The target was a protein-tyrosine-phosphatase from Flavobacteriales.

Target sequence: MRALVVCLGNICRSPIGEGLLKHHAALTGLPLTVDSAGTSGWHQGDLPDERSIAVMKHHGHDIRDQRSRALTQEDLYLFDFILVMDEQNEQDVMALGHGTARVARFVPGQDVPDPYFGGTNGFETVYTMVDQAAQNWIKEWHTTKL

Starting minibinder: MSADERRLEALLAKPIEEMTAEDFAELTELQIARPEIFSPEEKAEYKRRDRAMYRRVAAGEIKPP

In silico complex, binder last:
Amino acid sequence: MRALVVCLGNICRSPIGEGLLKHHAALTGLPLTVDSAGTSGWHQGDLPDERSIAVMKHHGHDIRDQRSRALTQEDLYLFDFILVMDEQNEQDVMALGHGTARVARFVPGQDVPDPYFGGTNGFETVYTMVDQAAQNWIKEWHTTKL
Amino acid sequence: MSADERRLEALLAKPIEEMTAEDFAELTELQIARPEIFSPEEKAEYKRRDRAMYRRVAAGEIKPP
């Protein structure tokens, strides 16, 4: 199973999603390859936002090995799932083209808010939403067998 | 009308070109803390402004948060 997590900048939301999918896959024994990307290239090569690093560290995770990158057309064929953080991310993926990956919301039926311009409380909100959804995806992928 | 609803209305009444990073931080905090007071149209406008503010940061026009 290969999953790509997508948000706008690939520094706030999708790094948390990548880290939590990796964590829960390892914890439950699911073979999973996870990456993340941004619908923009504005932060190409950057570490995750320091506030994302901090909220993940507070919860016992280290995401400092991640680097931001832009989503590419090849990604649409390289992954089984592309999990987007919000409706605009979904539209941007669709506008890039049509591939073999299933495009779905990371949190079904909801937008994960972009915390970039707010305070640190928004990063905890994102963590909580994304952690629950990551657990739900891992459970689903166990039942569908890789 | 609640204080938060009044503040939301005031923030979105400001043209996007005049919106400071501080204005947008308030709007972002409202969106996270009080998503229920945003109409569907206001949610869509928030997302449009979020992308525009990112672009301004990337261009060096405003400071990163």

All structures and binding effects described here were predicted by computation, and none was measured.

The first variant carried A25T, in the binder's second helix, where alanine only grazed target F117 and G118. Predicted affinity decreased. The threonine hydrogen-bonded to the backbone of F117 and rested against G118, but fitting a branched side chain so close to this loop may have cost more than the bond returned.

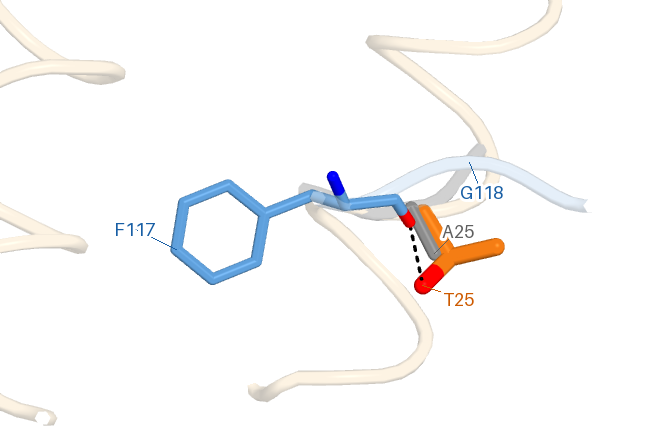
A25T beside target F117 and G118, with the old side chain in gray, the new one in orange and target residues in blue. Dashes in these pictures mark polar contacts in a single prediction; some don't hold up in repeat predictions, and the text doesn't count them.

The swap Y54R changed a tyrosine in the third helix that lay against target L8, W42, D114, Y116 and F117 and hydrogen-bonded to D114. The modelled interface improved, and this variant became the parent, the design on which further swaps were made. Arginine kept the packing with L8 and the aromatic residues, formed a salt bridge with D114 and hydrogen-bonded to target H43, while binder D50 stopped packing against D114. The long side chain probably replaced much of the ring's surface while adding a complementary charge.

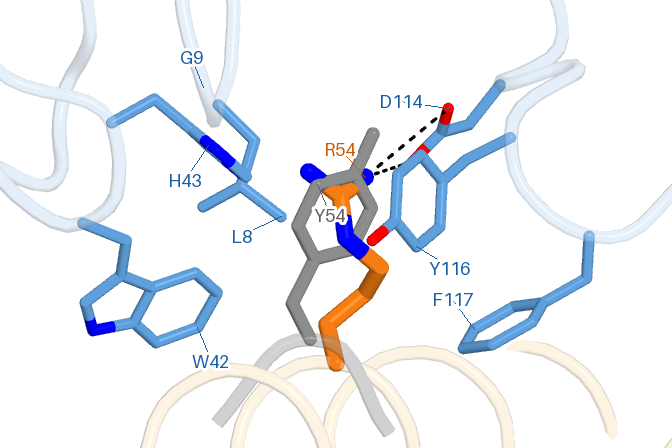
Y54R among target L8, W42, H43, D114, Y116 and F117.

Binder M53, also in the third helix, leaned on target F117. Swapping it to glutamate, M53E, was predicted to impair binding severely. No reliable bound arrangement emerged, plausibly because a carboxylate is costly to strip of water beside a nonpolar ring.

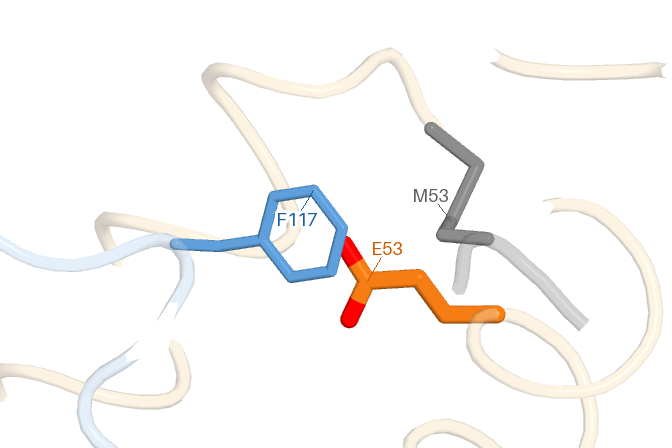
M53E next to target F117.

P64L and P65D together altered the binder's C-terminal loop, where P64 brushed target Y116 and P65 rested on Y116 and F117. The variant ranked far lower than the parent. L64 and binder D50 both reached F117, but D65 made no lasting contact. Losing the terminal proline's packing or loosening the tail could have been responsible, though the two swaps could not be judged separately.

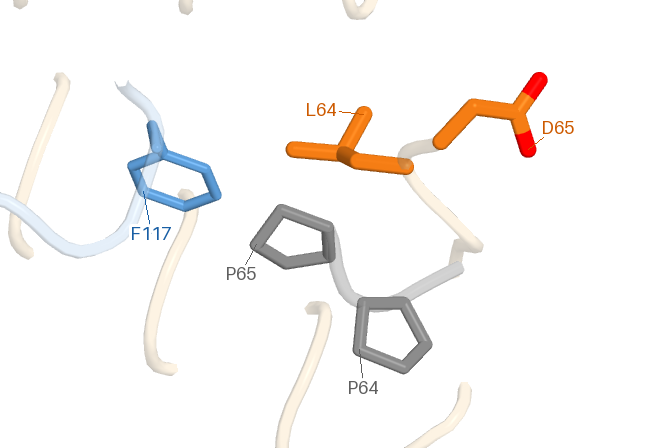
P64L and P65D near target F117, with the old binder laid onto the new pose.

In the second helix, I32H replaced an isoleucine nestled against target P113, P115, G122 and T125. Predicted affinity decreased sharply. The binder could not be placed with confidence, suggesting that a flat, polar ring suited this patch poorly.

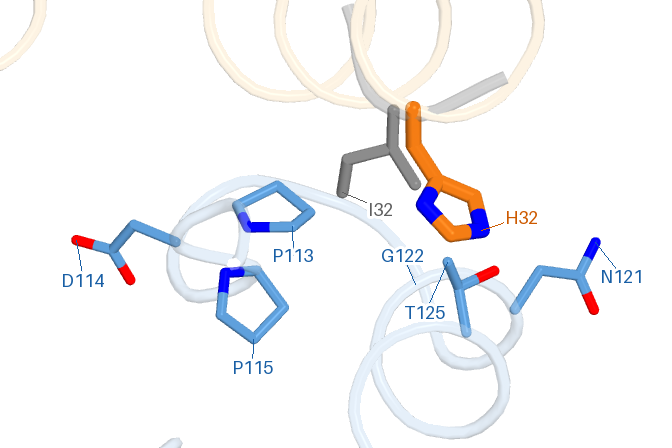
I32H laid onto the parent's pose, near target P113, P115, G122 and T125.

A58G removed the methyl group with which this third-helix position touched target W42. The modelled interface deteriorated. Glycine held no stable contact, binder R55 lost its packing on W42, and binder R54 lost its hydrogen bond to target H43. The alanine probably steadied this whole region, through both its packing and its preference for a helix.

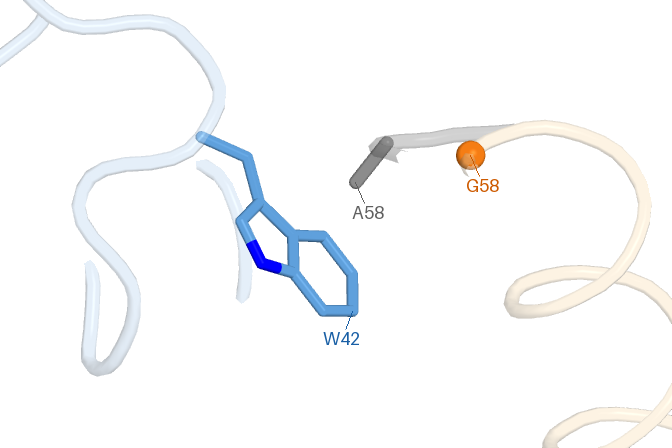
A58G beside target W42.

The next variant combined T28Y and M53Y. Binder T28, in the second helix, had lain against target F117 and G118, and M53 against F117. The pair was predicted to impair binding greatly. There was no dependable model of the complex. Two large rings may have crowded the target loop, but this variant did not show how much each contributed.

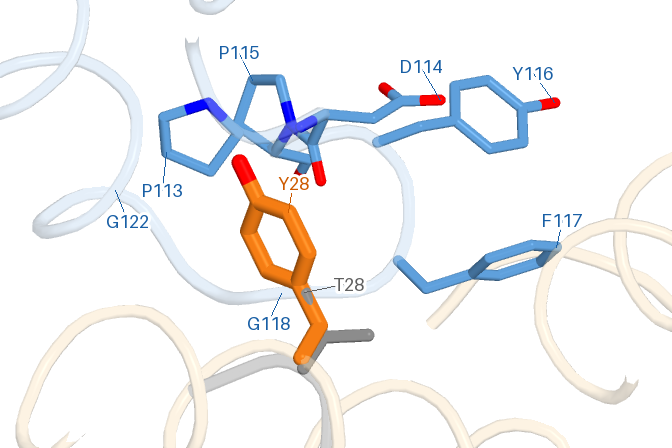
T28Y laid onto the parent's pose, near target P115, F117 and G118.

A25L put leucine in place of the binder alanine that skimmed target F117 and G118. It ranked far below the parent. Its placement on the target was uncertain, and together with the threonine result this suggested little room at position 25.

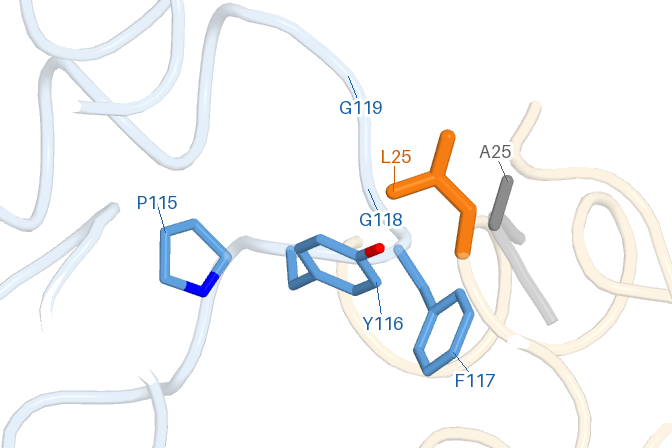
A25L laid onto the parent's pose, beside the target loop from P115 to G119.

I32V and R54I were made together. Binder I32 had covered target P113, P115, G122 and T125, while R54 had engaged target L8, W42, H43, D114, Y116 and F117. Predicted affinity decreased steeply. V32 no longer reached P115, and I54 kept only the contacts with W42, Y116 and F117. Losing arginine's salt bridge, hydrogen bond and reach to L8 was a plausible cost, although the shorter valine may also have mattered.

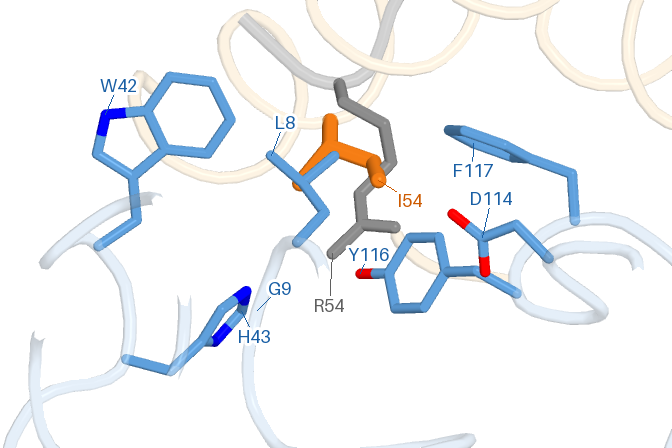
R54I among target L8, W42, H43, D114, Y116 and F117.

With I32S, serine replaced the same isoleucine on target P113, P115, G122 and T125. The modelled interface deteriorated badly, and no trustworthy pose was found. Since both serine and histidine had fared poorly, this patch seemed to need a well-fitted aliphatic side chain.

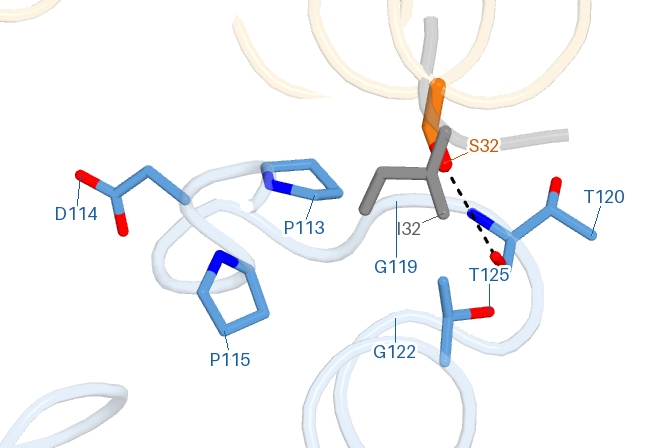
I32S near target P113, P115, G122 and T125.

P64F changed only the binder's penultimate proline, which had lightly touched target Y116. This variant ranked much lower. Phenylalanine settled against target Y116 and F117, but binder P65 lost its contacts with both. The new ring apparently displaced an existing interaction, and removing a proline may also have made the tail more flexible.

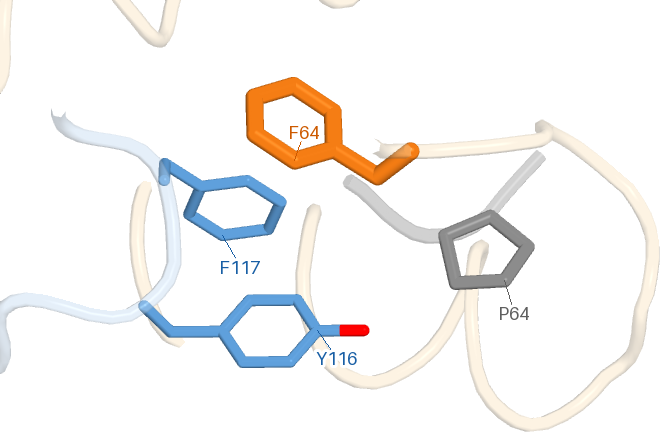
P64F beside target Y116 and F117.

E29D shortened a second-helix glutamate that hydrogen-bonded to the backbone of target G119. Predicted affinity increased, and the swap joined Y54R in the parent. Aspartate made the same bond, so the contacts did not explain the gain. A shorter side chain may have given up less freedom on binding.

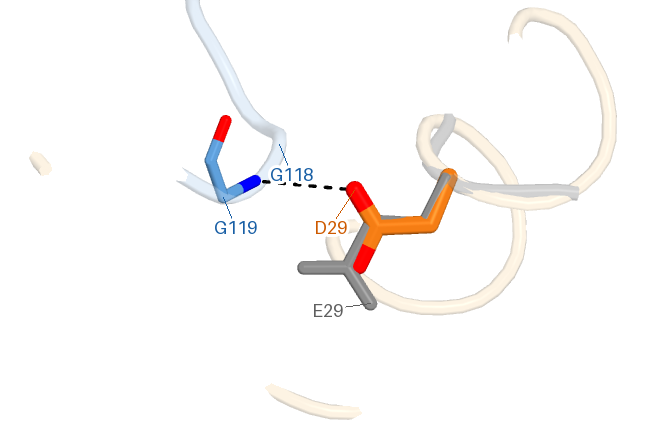
E29D near target G118 and G119.

M53Y was then tried alone, replacing the binder methionine that rested on target F117. The swap was predicted to impair binding strongly. Tyrosine still touched F117, so the contacts offered no clear reason. Along with the glutamate result, this suggested that methionine's flexible, nonpolar chain fitted especially well. It also meant that the earlier double swap said little about T28Y itself.

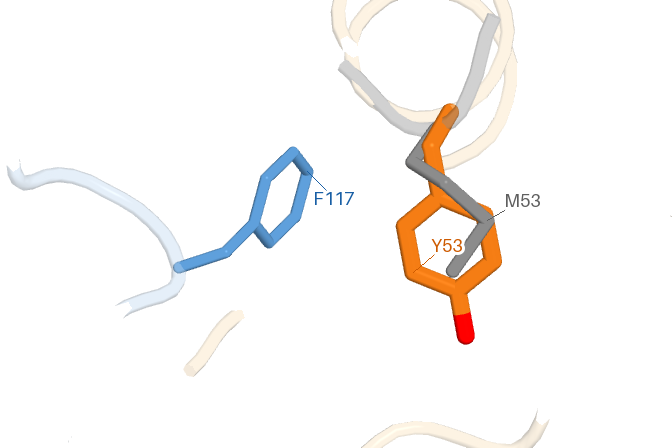
M53Y next to target F117.

Another variant paired F24M in the second helix with D50L in the third. Binder F24 had contacted target F117, and D50 had held a negative charge near the likewise negative target D114. The modelled interface improved, and both swaps entered the parent. M24 stayed on F117 and L50 packed against D114 and F117, although binder I32 lost touch with target P115. Relieving the repulsion and adding nonpolar cover around F117 were likely benefits, but neither swap was tested alone.

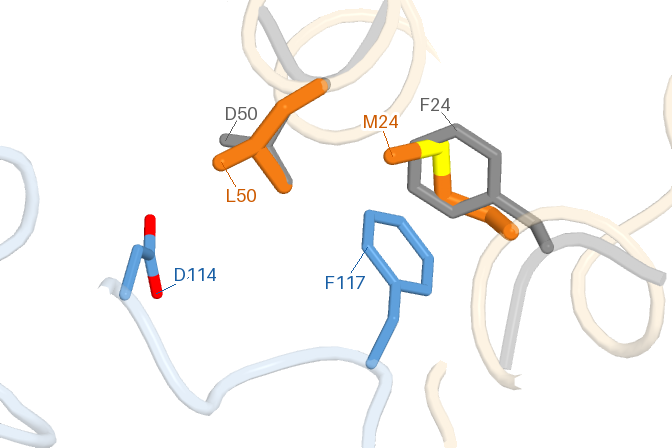
F24M and D50L beside target D114 and F117.

P65W exchanged the binder's terminal proline, which sat on target Y116 and F117, for tryptophan. The variant ranked lower. Tryptophan made only glancing contact with target R51 and Y116, while binder P64 now leaned on Y116. The large ring probably could not occupy the space that suited the compact proline.

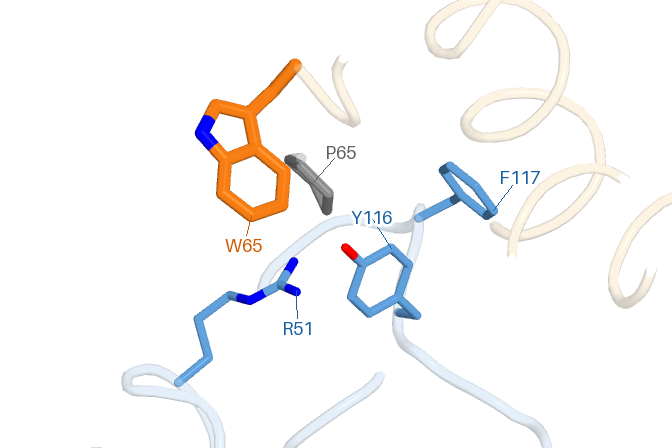
P65W near target R51, Y116 and F117.

A25I and R55Y changed the second-helix alanine that grazed target F117 and G118 and a third-helix arginine that lay on target W42. Predicted affinity decreased by a large margin. I25 contacted F117 and Y55 remained on W42, but binder R54 lost its hydrogen bond to target H43. Crowding at position 25 would agree with the earlier swaps there, though the tyrosine could also have disturbed its neighbor R54.

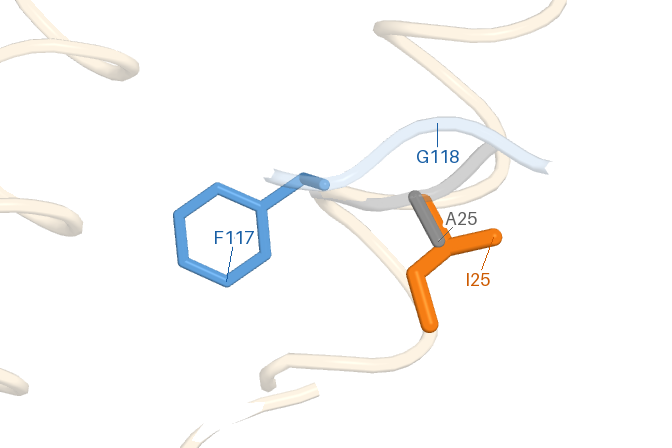
A25I beside target F117 and G118.

The best design carried F24M, E29D, D50L and Y54R. It ranked far higher than the starting minibinder, and its interface was predicted with confidence.

Final sequence: MSADERRLEALLAKPIEEMTAEDMAELTDLQIARPEIFSPEEKAEYKRRLRAMRRRVAAGEIKPP

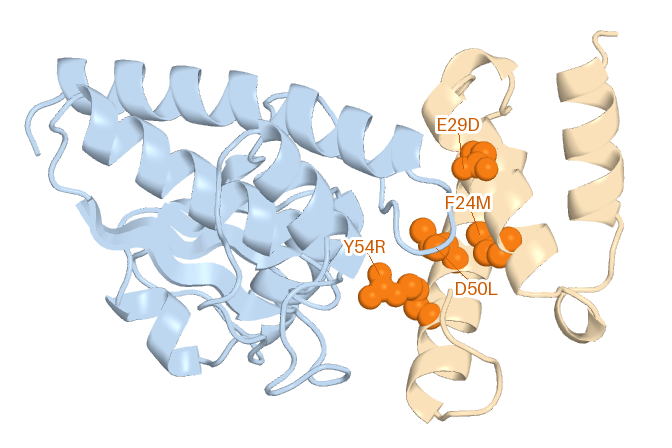
The final complex, with the target in pale blue, the binder in pale orange and the side chains that differ from the start as orange spheres.

The predictions favored a binder that surrounded target F117 with closely fitted, mostly nonpolar surface, supplied by binder A21, M24, T28, L50, M53, V57 and P65. At position 54 they favored arginine, long enough to pack against target L8, W42, Y116 and F117 while bonding to H43 and D114. Binder R55 and A58 also covered W42, and isoleucine at 32 suited the patch formed by target P113, G122 and T125. Aspartate was preferred to glutamate at 29, facing the backbone of target G119. Binder K47 and R51 formed salt bridges with target D111 and D92, respectively, although no swap tested their value.

The changes to avoid, by these predictions, were side chains larger than alanine at binder position 25, polar residues at 32, glutamate or tyrosine at 53, glycine at 58, replacement of the prolines at 64 and 65, and probably a negative charge at 50, close to target D114.